# Fitting a minibinder to a ferritin Dps family protein

The surface this binder covers is a largely hydrophobic patch, where helical leucine, threonine and tyrosine side chains lie beside loops bearing proline, methionine and another tyrosine. It belongs to a ferritin Dps family protein from Bacillales.

Target sequence: MSNHLRAVMTGLDPAYAKRLADAFNVYLANLHVTLVKIHNFHWNVVGVDFFDFHKELDTVYEEINKEIDRVAERIKMLGFFPLGSMQEFVRNATLQEVPSMPYDTLTIAYLVANDFAATARYLHEVDKFVKETTDEFTINLIADALAFLEKYVWFFTAYLEKMNYPQVPKQ

Starting binder, a helical design of 82 residues: MSAFELIDEIIRLVKEGGDREEAKRLARELFDRYGSKFLPLVVSLAGIENKEYGIWLAEEIARMDPEGAAWYREMAEAVAAQ

This is the structural model for those sequences.
Amino acid sequence: MSNHLRAVMTGLDPAYAKRLADAFNVYLANLHVTLVKIHNFHWNVVGVDFFDFHKELDTVYEEINKEIDRVAERIKMLGFFPLGSMQEFVRNATLQEVPSMPYDTLTIAYLVANDFAATARYLHEVDKFVKETTDEFTINLIADALAFLEKYVWFFTAYLEKMNYPQVPKQ
Amino acid sequence: MSAFELIDEIIRLVKEGGDREEAKRLARELFDRYGSKFLPLVVSLAGIENKEYGIWLAEEIARMDPEGAAWYREMAEAVAAQ
């Protein structure tokens, strides 16, 4: 259709552009599930380190929101339609939604670290076929996304690791 | 096994509908080694992954750790309401 011609106009292979757009729509769907989960955690965090998590999760969803826009616009640049409805996001996402309930900080750290790690692994897989091309824009986009995702994997796993040491046995 | 290896195995059993007595035994080991520290995480993850199994495990964990029982039962009720 006419929209897929944009990638050809800018010198990209149309089969590659379709493959990338499809892969990025899965990533876009996962970003939307993540955004909703981050809000849920931001509102429903309880217990130890409440103020730190409440504040930091605010920063995390702002970063996710920026990434959503970058990915959706790249899909448009390739000549395709980004997914744009809640039903499409839920259907295409590989990340699991979670219910509205109280979340302690260990649960939040675990869930976010695992989701961000899974998303980073997905982008590493996408990057394998992107790097076979001259699409430097997408290579840079993925690199920036990985920097963000892997930073928060570090942050949340570091929080989990201080809690991972066994208690001193009671005598 | 580390705390996260124990947690991952419990959640794998829950997700797959696996041996409940094994999940309970691993939760006991987690409690014995780390106290109540990771039990809320297990209850939350189990309820998310498998509602019926998670509610059952939350009650077993509440029996293991009476000090946290109100919390584990509250989480099980929140999962059941979904």
């Amino acid at each position: 259709m006419s929209n897929h011609l944009r990638a050809v106009m800018t010198g990209l292979d149309p089969a590659y552009a379709k493959r990338l757009a499809d892969a990025f729509n899965v990533y876009l769907a996962n970003l939307h599930v993540t955004l909703v989960k981050i809000h849920n955690f931001h509102w429903n965090v309880v217990g130890v380190d409440f103020f730190d998590f409440h504040k930091e999760l605010d920063t995390v969803y702002e970063e996710i929101n920026k990434e959503i826009d970058r990915v959706a616009e790249r899909i448009k640049m390739l000549g395709f339609f980004p997914l744009g409805s809640m039903q499409e996001f839920v259907r295409n996402a590989t990340l699991q939604e979670v219910p509205s309930m109280p979340y302690d900080t260990l649960t939040i750290a675990y869930l976010v670290a695992n989701d961000f790690a899974a998303t980073a692994r997905y982008l590493h897989e996408v990057d394998k076929f992107v790097k076979e091309t001259t699409d430097e824009f997408t290579i840079n986009l993925i690199a920036d996304a990985l920097a963000f995702l892997e930073k928060y994997v570090w942050f949340f796993t570091a929080y989990l690791e201080k809690m991972n040491y066994p208690q001193v046995p009671k005598q | 096994m580390s705390a996260f290896e124990l947690i991952d195995e419990i959640i794998r059993l829950v997700k797959e509908g696996g041996d409940r007595e094994e999940a309970k035994r691993l939760a006991r080991e987690l409690f014995d080694r780390y106290g109540s520290k990771f039990l809320p995480l297990v209850v939350s993850l189990a309820g998310i992954e498998n509602k019926e199994y998670g509610i059952w495990l939350a009650e077993e964990i509440a029996r293991m750790d009476p000090e946290g029982a109100a919390w584990y039962r509250e989480m099980a009720e929140a999962v059941a309401a979904q």

Every structure and binding outcome here is computed, and none is measured. Each variant is made from the best design so far and compared with it.

## 1. G47L

Q: Is G47L harmful or helpful?

A: Very helpful, the prediction suggests. Glycine in the binder's third helix has no steady partner, whereas leucine reaches target M101, plausibly burying hydrophobic surface. Binder F38 and L41 also gain target Y165, and binder F4 shifts from target L160 to P166, while binder A3 and D8 lose hydrogen bonds. G47L is kept.

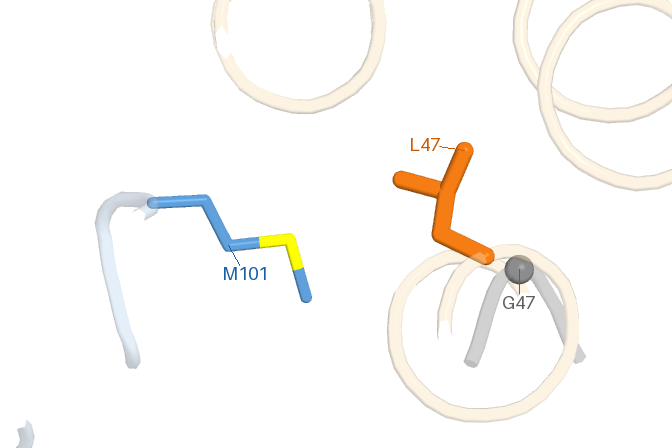
G47L beside target M101, with the old side chain gray, the new one orange and target residues blue. Each close-up shows one of several predicted models, with close polar atoms joined by dashes; the discussion ignores those that don't recur across predictions.

## 2. F38Y and L47Y

Q: Do F38Y and L47Y together help or harm binding?

A: They harm predicted binding. Binder Y47 still meets target M101, but Y38 leaves target Y165 to hydrogen-bond with the backbone of M163. Binder L41 loses Y165 too. That lost packing may be the cost, though neither mutation is isolated. Both are dropped.

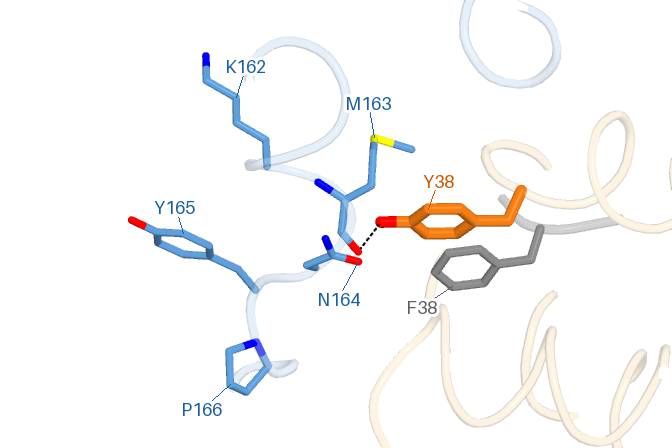
F38Y with target residues K162 through P166.

## 3. I48Y

Q: Would I48Y hurt the binder's grip on the target?

A: Yes, it is expected to weaken it greatly. Binder I48 nestles among target V98, P99 and L111, and with tyrosine the binder cannot be placed reliably. The ring is probably a poor fit for this nonpolar niche. Isoleucine stays.

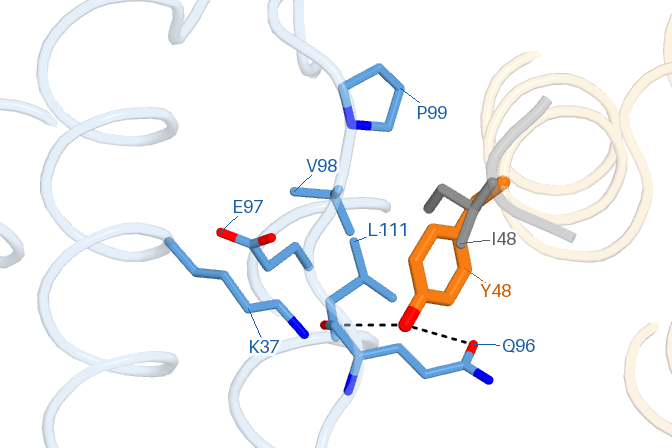
I48Y near target V98, P99 and L111.

## 4. L45M

Q: Does L45M make a stronger or weaker binder?

A: Neither; predicted binding is comparable. Methionine in the third helix keeps leucine's contact with target Y110 and adds L111. Either hydrophobic side chain seems adequate, and leucine remains.

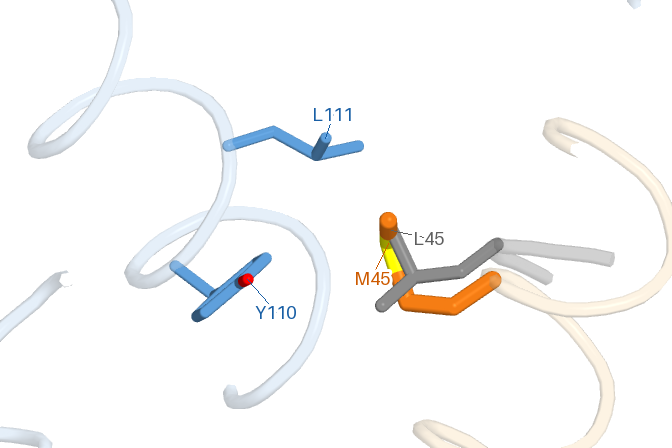
L45M beside target Y110 and L111.

## 5. F4V, L41Q and S44M

Q: Weaker or stronger: the binder with F4V, L41Q and S44M?

A: Far weaker, as modelled. Beforehand, binder F4 meets target P166, L41 lies against target T107, Y110 and Y165, and S44 grazes target M101 and T107. Afterward, no dependable arrangement emerges. Making the central leucine polar is a plausible cause, but the mutations cannot be separated. None is kept.

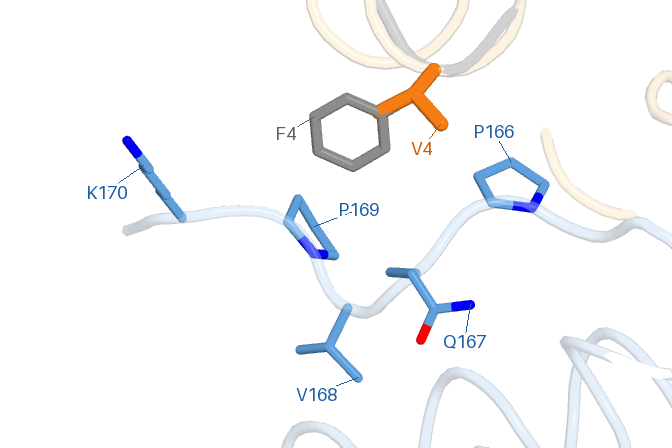
F4V laid onto the earlier design's pose, near target P166 through K170.

## 6. L41K, E49R and E74R

Q: Are L41K, E49R and E74R harmful or helpful?

A: Very harmful, by prediction. All three keep their target neighbours: T107, Y110 and Y165 for position 41, Q96 faintly for 49, and P102 for 74. Target M101 trades binder V79 for I48. These contacts explain little, though burying lysine's charge could be costly. The variant is set aside.

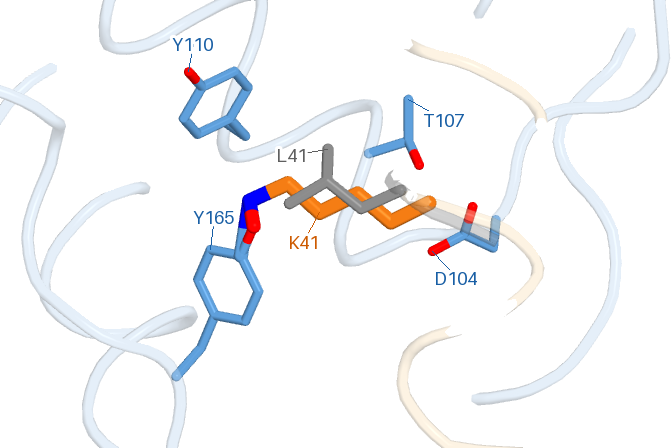
L41K among target D104, T107, Y110 and Y165.

## 7. I48H, E74M and Q82L

Q: Put plainly, do I48H, E74M and Q82L help or harm?

A: They harm predicted binding severely. Binder I48 normally fills its niche, E74 rests on target P102, and terminal Q82 hydrogen-bonds to the backbone of target S100. The variant's placement is uncertain. As with I48Y, a ring at 48 is suspect, although here it has company. All three are discarded.

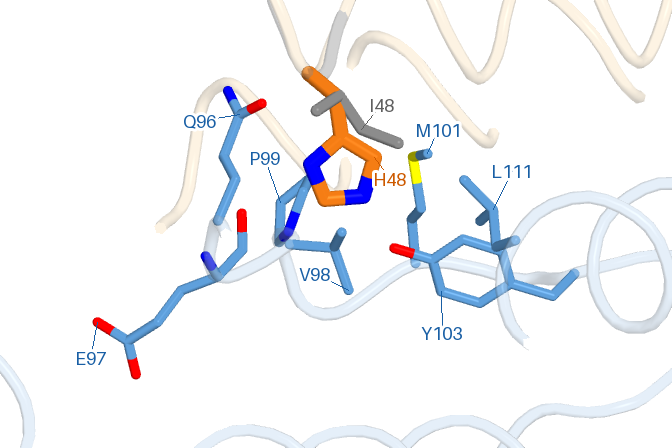
I48H laid onto the earlier design's pose, near target V98, P99, M101 and L111.

## 8. L47D

Q: Would L47D hurt the binder's grip?

A: Yes, computed binding falls sharply. Aspartate only skims target M101, and binder F38 and L41 lose target Y165, despite a new backbone hydrogen bond from binder Y34 to target Q167. A short, charged side chain presumably covers methionine poorly. Leucine stays.

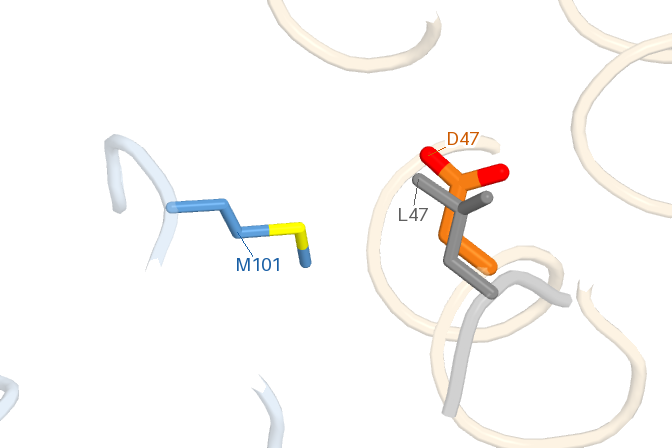
L47D beside target M101.

## 9. F4A and I7V

Q: With F4A and I7V, would you call the binder stronger or weaker?

A: Stronger, in the prediction. In the first helix, position 4 moves from target P166 to Y165, and position 7, previously without a steady partner, joins it. Binder F38 adds target L106 and N164. Smaller side chains may let the helix settle differently. Both mutations carry forward.

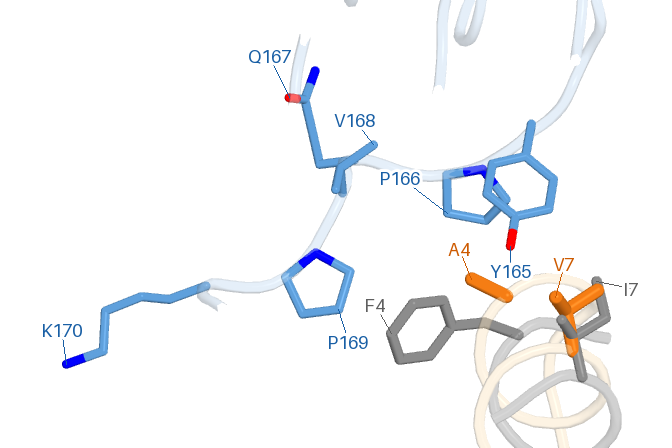
F4A and I7V with target Y165 through K170.

## 10. A4R

Q: Weaker or stronger: the binder with A4R?

A: Neither, as modelled. Arginine retains target Y165 and extends to Q167 and P169 without evident benefit, so position 4 apparently need not be small. Alanine remains.

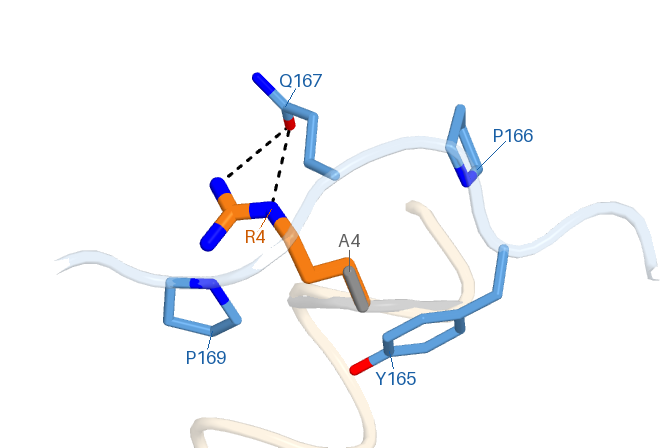
A4R near target Y165, P166, Q167 and P169.

## 11. A4Y, L41K and V79I

Q: Are A4Y, L41K and V79I harmful or helpful?

A: Predicted to be very harmful. Binder A4 and L41 previously share target Y165, and V79 touches target P99; now the complex is too uncertain to read. Every variant with a polar residue at 41 has fared badly, though always alongside other mutations. None of these is retained.

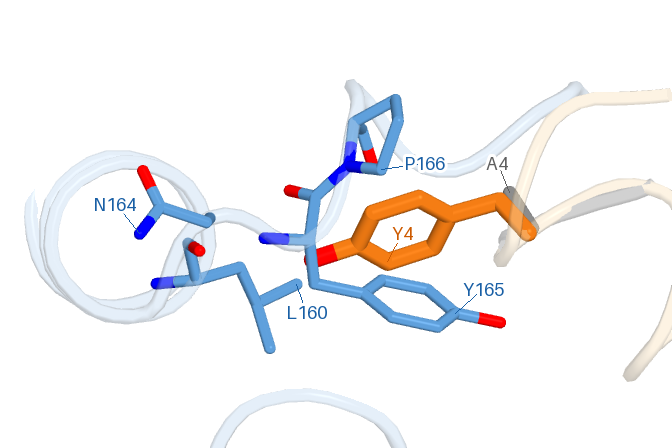
A4Y laid onto the earlier design's pose, near target L160, N164, Y165 and P166.

## 12. E49D, W71L and A78F

Q: Do E49D, W71L and A78F help or hurt?

A: They help predicted binding. Binder D49 turns a glancing contact with target Q96 into a hydrogen bond. In the fifth helix, position 71 moves from target V46 and D104 to P102, while 78 keeps target M101 and adds P102. Binder P40 and L41 gain target D104 and L106, respectively. Better coverage of the proline may contribute. All three carry forward.

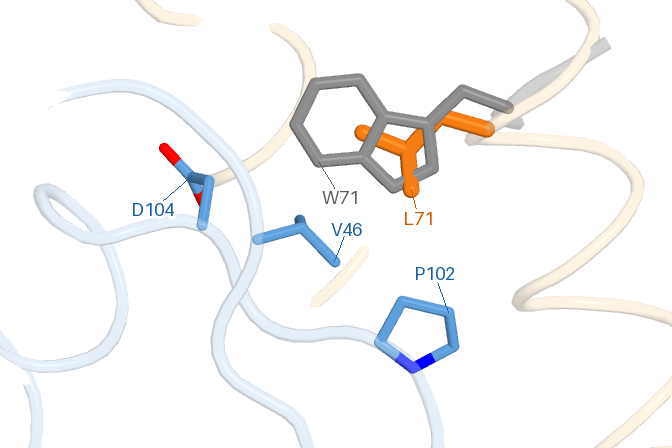
W71L with target V46, P102 and D104.

## 13. D49E and F78Q

Q: Would D49E and F78Q hurt the binder's grip?

A: No, they are expected to improve it. Restoring glutamate gives up the hydrogen bond to target Q96, and glutamine keeps target M101 but loses P102. The contacts do not explain the gain. This becomes the best design so far.

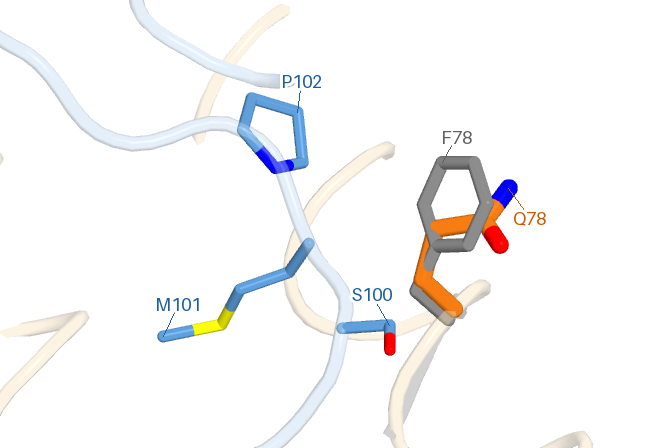
F78Q beside target S100, M101 and P102.

## 14. V7I, S44N and E49D

Q: Do V7I, S44N and E49D make a stronger or weaker binder?

A: Neither; modelled binding holds steady. Binder I7 keeps target Y165, and D49 drifts from target Q96. Where serine made slight contact, binder N44 meets target M101, Y103 and T107, hydrogen-bonding to T107 and the backbones of P102 and D104. The cost of shedding water may offset those bonds. The variant is not adopted.

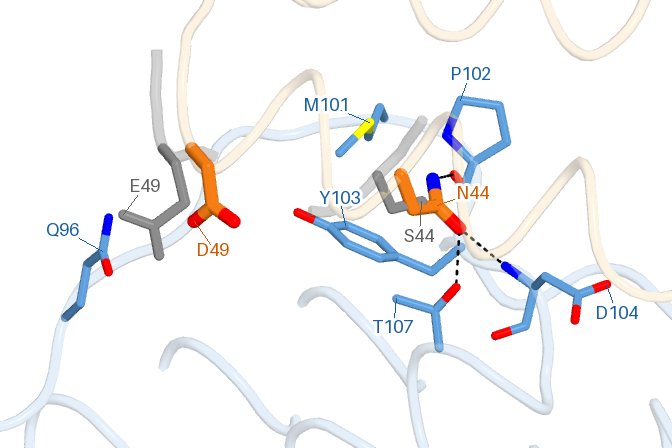
S44N and E49D with target Q96, M101 through D104, and T107.

## 15. K37H and L71W

Q: Weaker or stronger: the binder with K37H and L71W?

A: Weaker, by prediction. Histidine preserves lysine's packing and backbone hydrogen bond at target M163, while tryptophan leaves target P102 for V46 and D104. This fits a preference for leucine at 71 without isolating it. Neither mutation is kept.

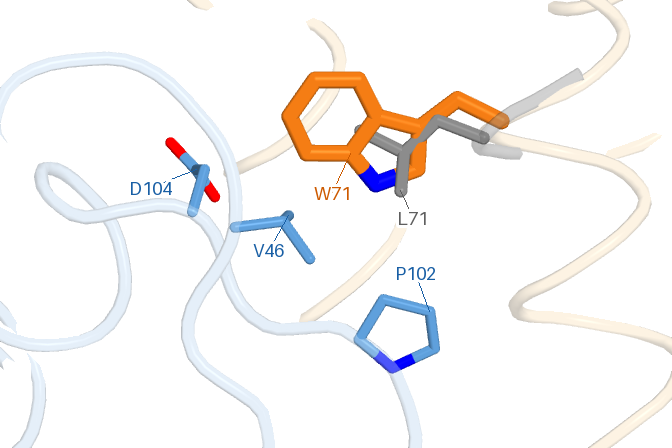
L71W with target V46, P102 and D104.

## What this target wants

Variant 13 is the best overall. It carries F4A, I7V, G47L, W71L and A78Q, and is predicted to bind far better than the start, through a confidently modelled interface.

Final sequence: MSAAELVDEIIRLVKEGGDREEAKRLARELFDRYGSKFLPLVVSLALIENKEYGIWLAEEIARMDPEGAALYREMAEQVAAQ

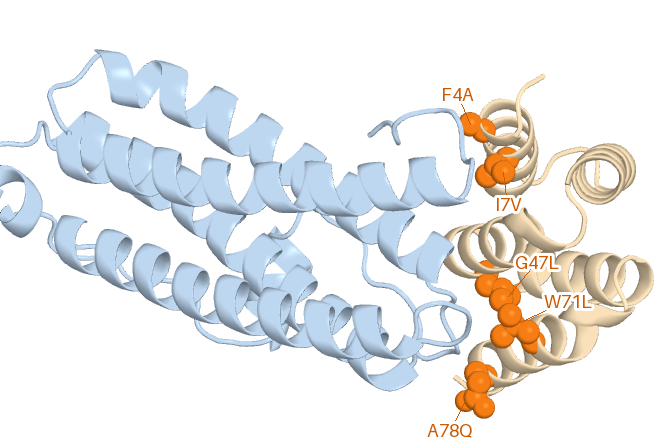
The final complex, with the target pale blue, the binder pale orange and side chains that differ from the start as orange spheres.

The predictions favor a hydrophobic face on the binder's third helix. L47 covers target M101, I48 fits among target V98, P99 and L111, and L41 spans target L106, T107, Y110 and Y165. Single mutations support the choices at 47 and 48, while the case for L41 rests on combined ones. Binder position 45 accepts leucine or methionine against target Y110.

Around that core, the favored design gathers binder A4, V7 and F38 about target Y165, with arginine also tolerated at 4. Its fifth helix sets L71 on target P102 and Q78 on target M101.

The predictions argue against glycine or aspartate at 47, rings at 48, and polar or charged side chains at 41. They also give little reason to chase extra hydrogen bonds, especially at the expense of hydrophobic packing.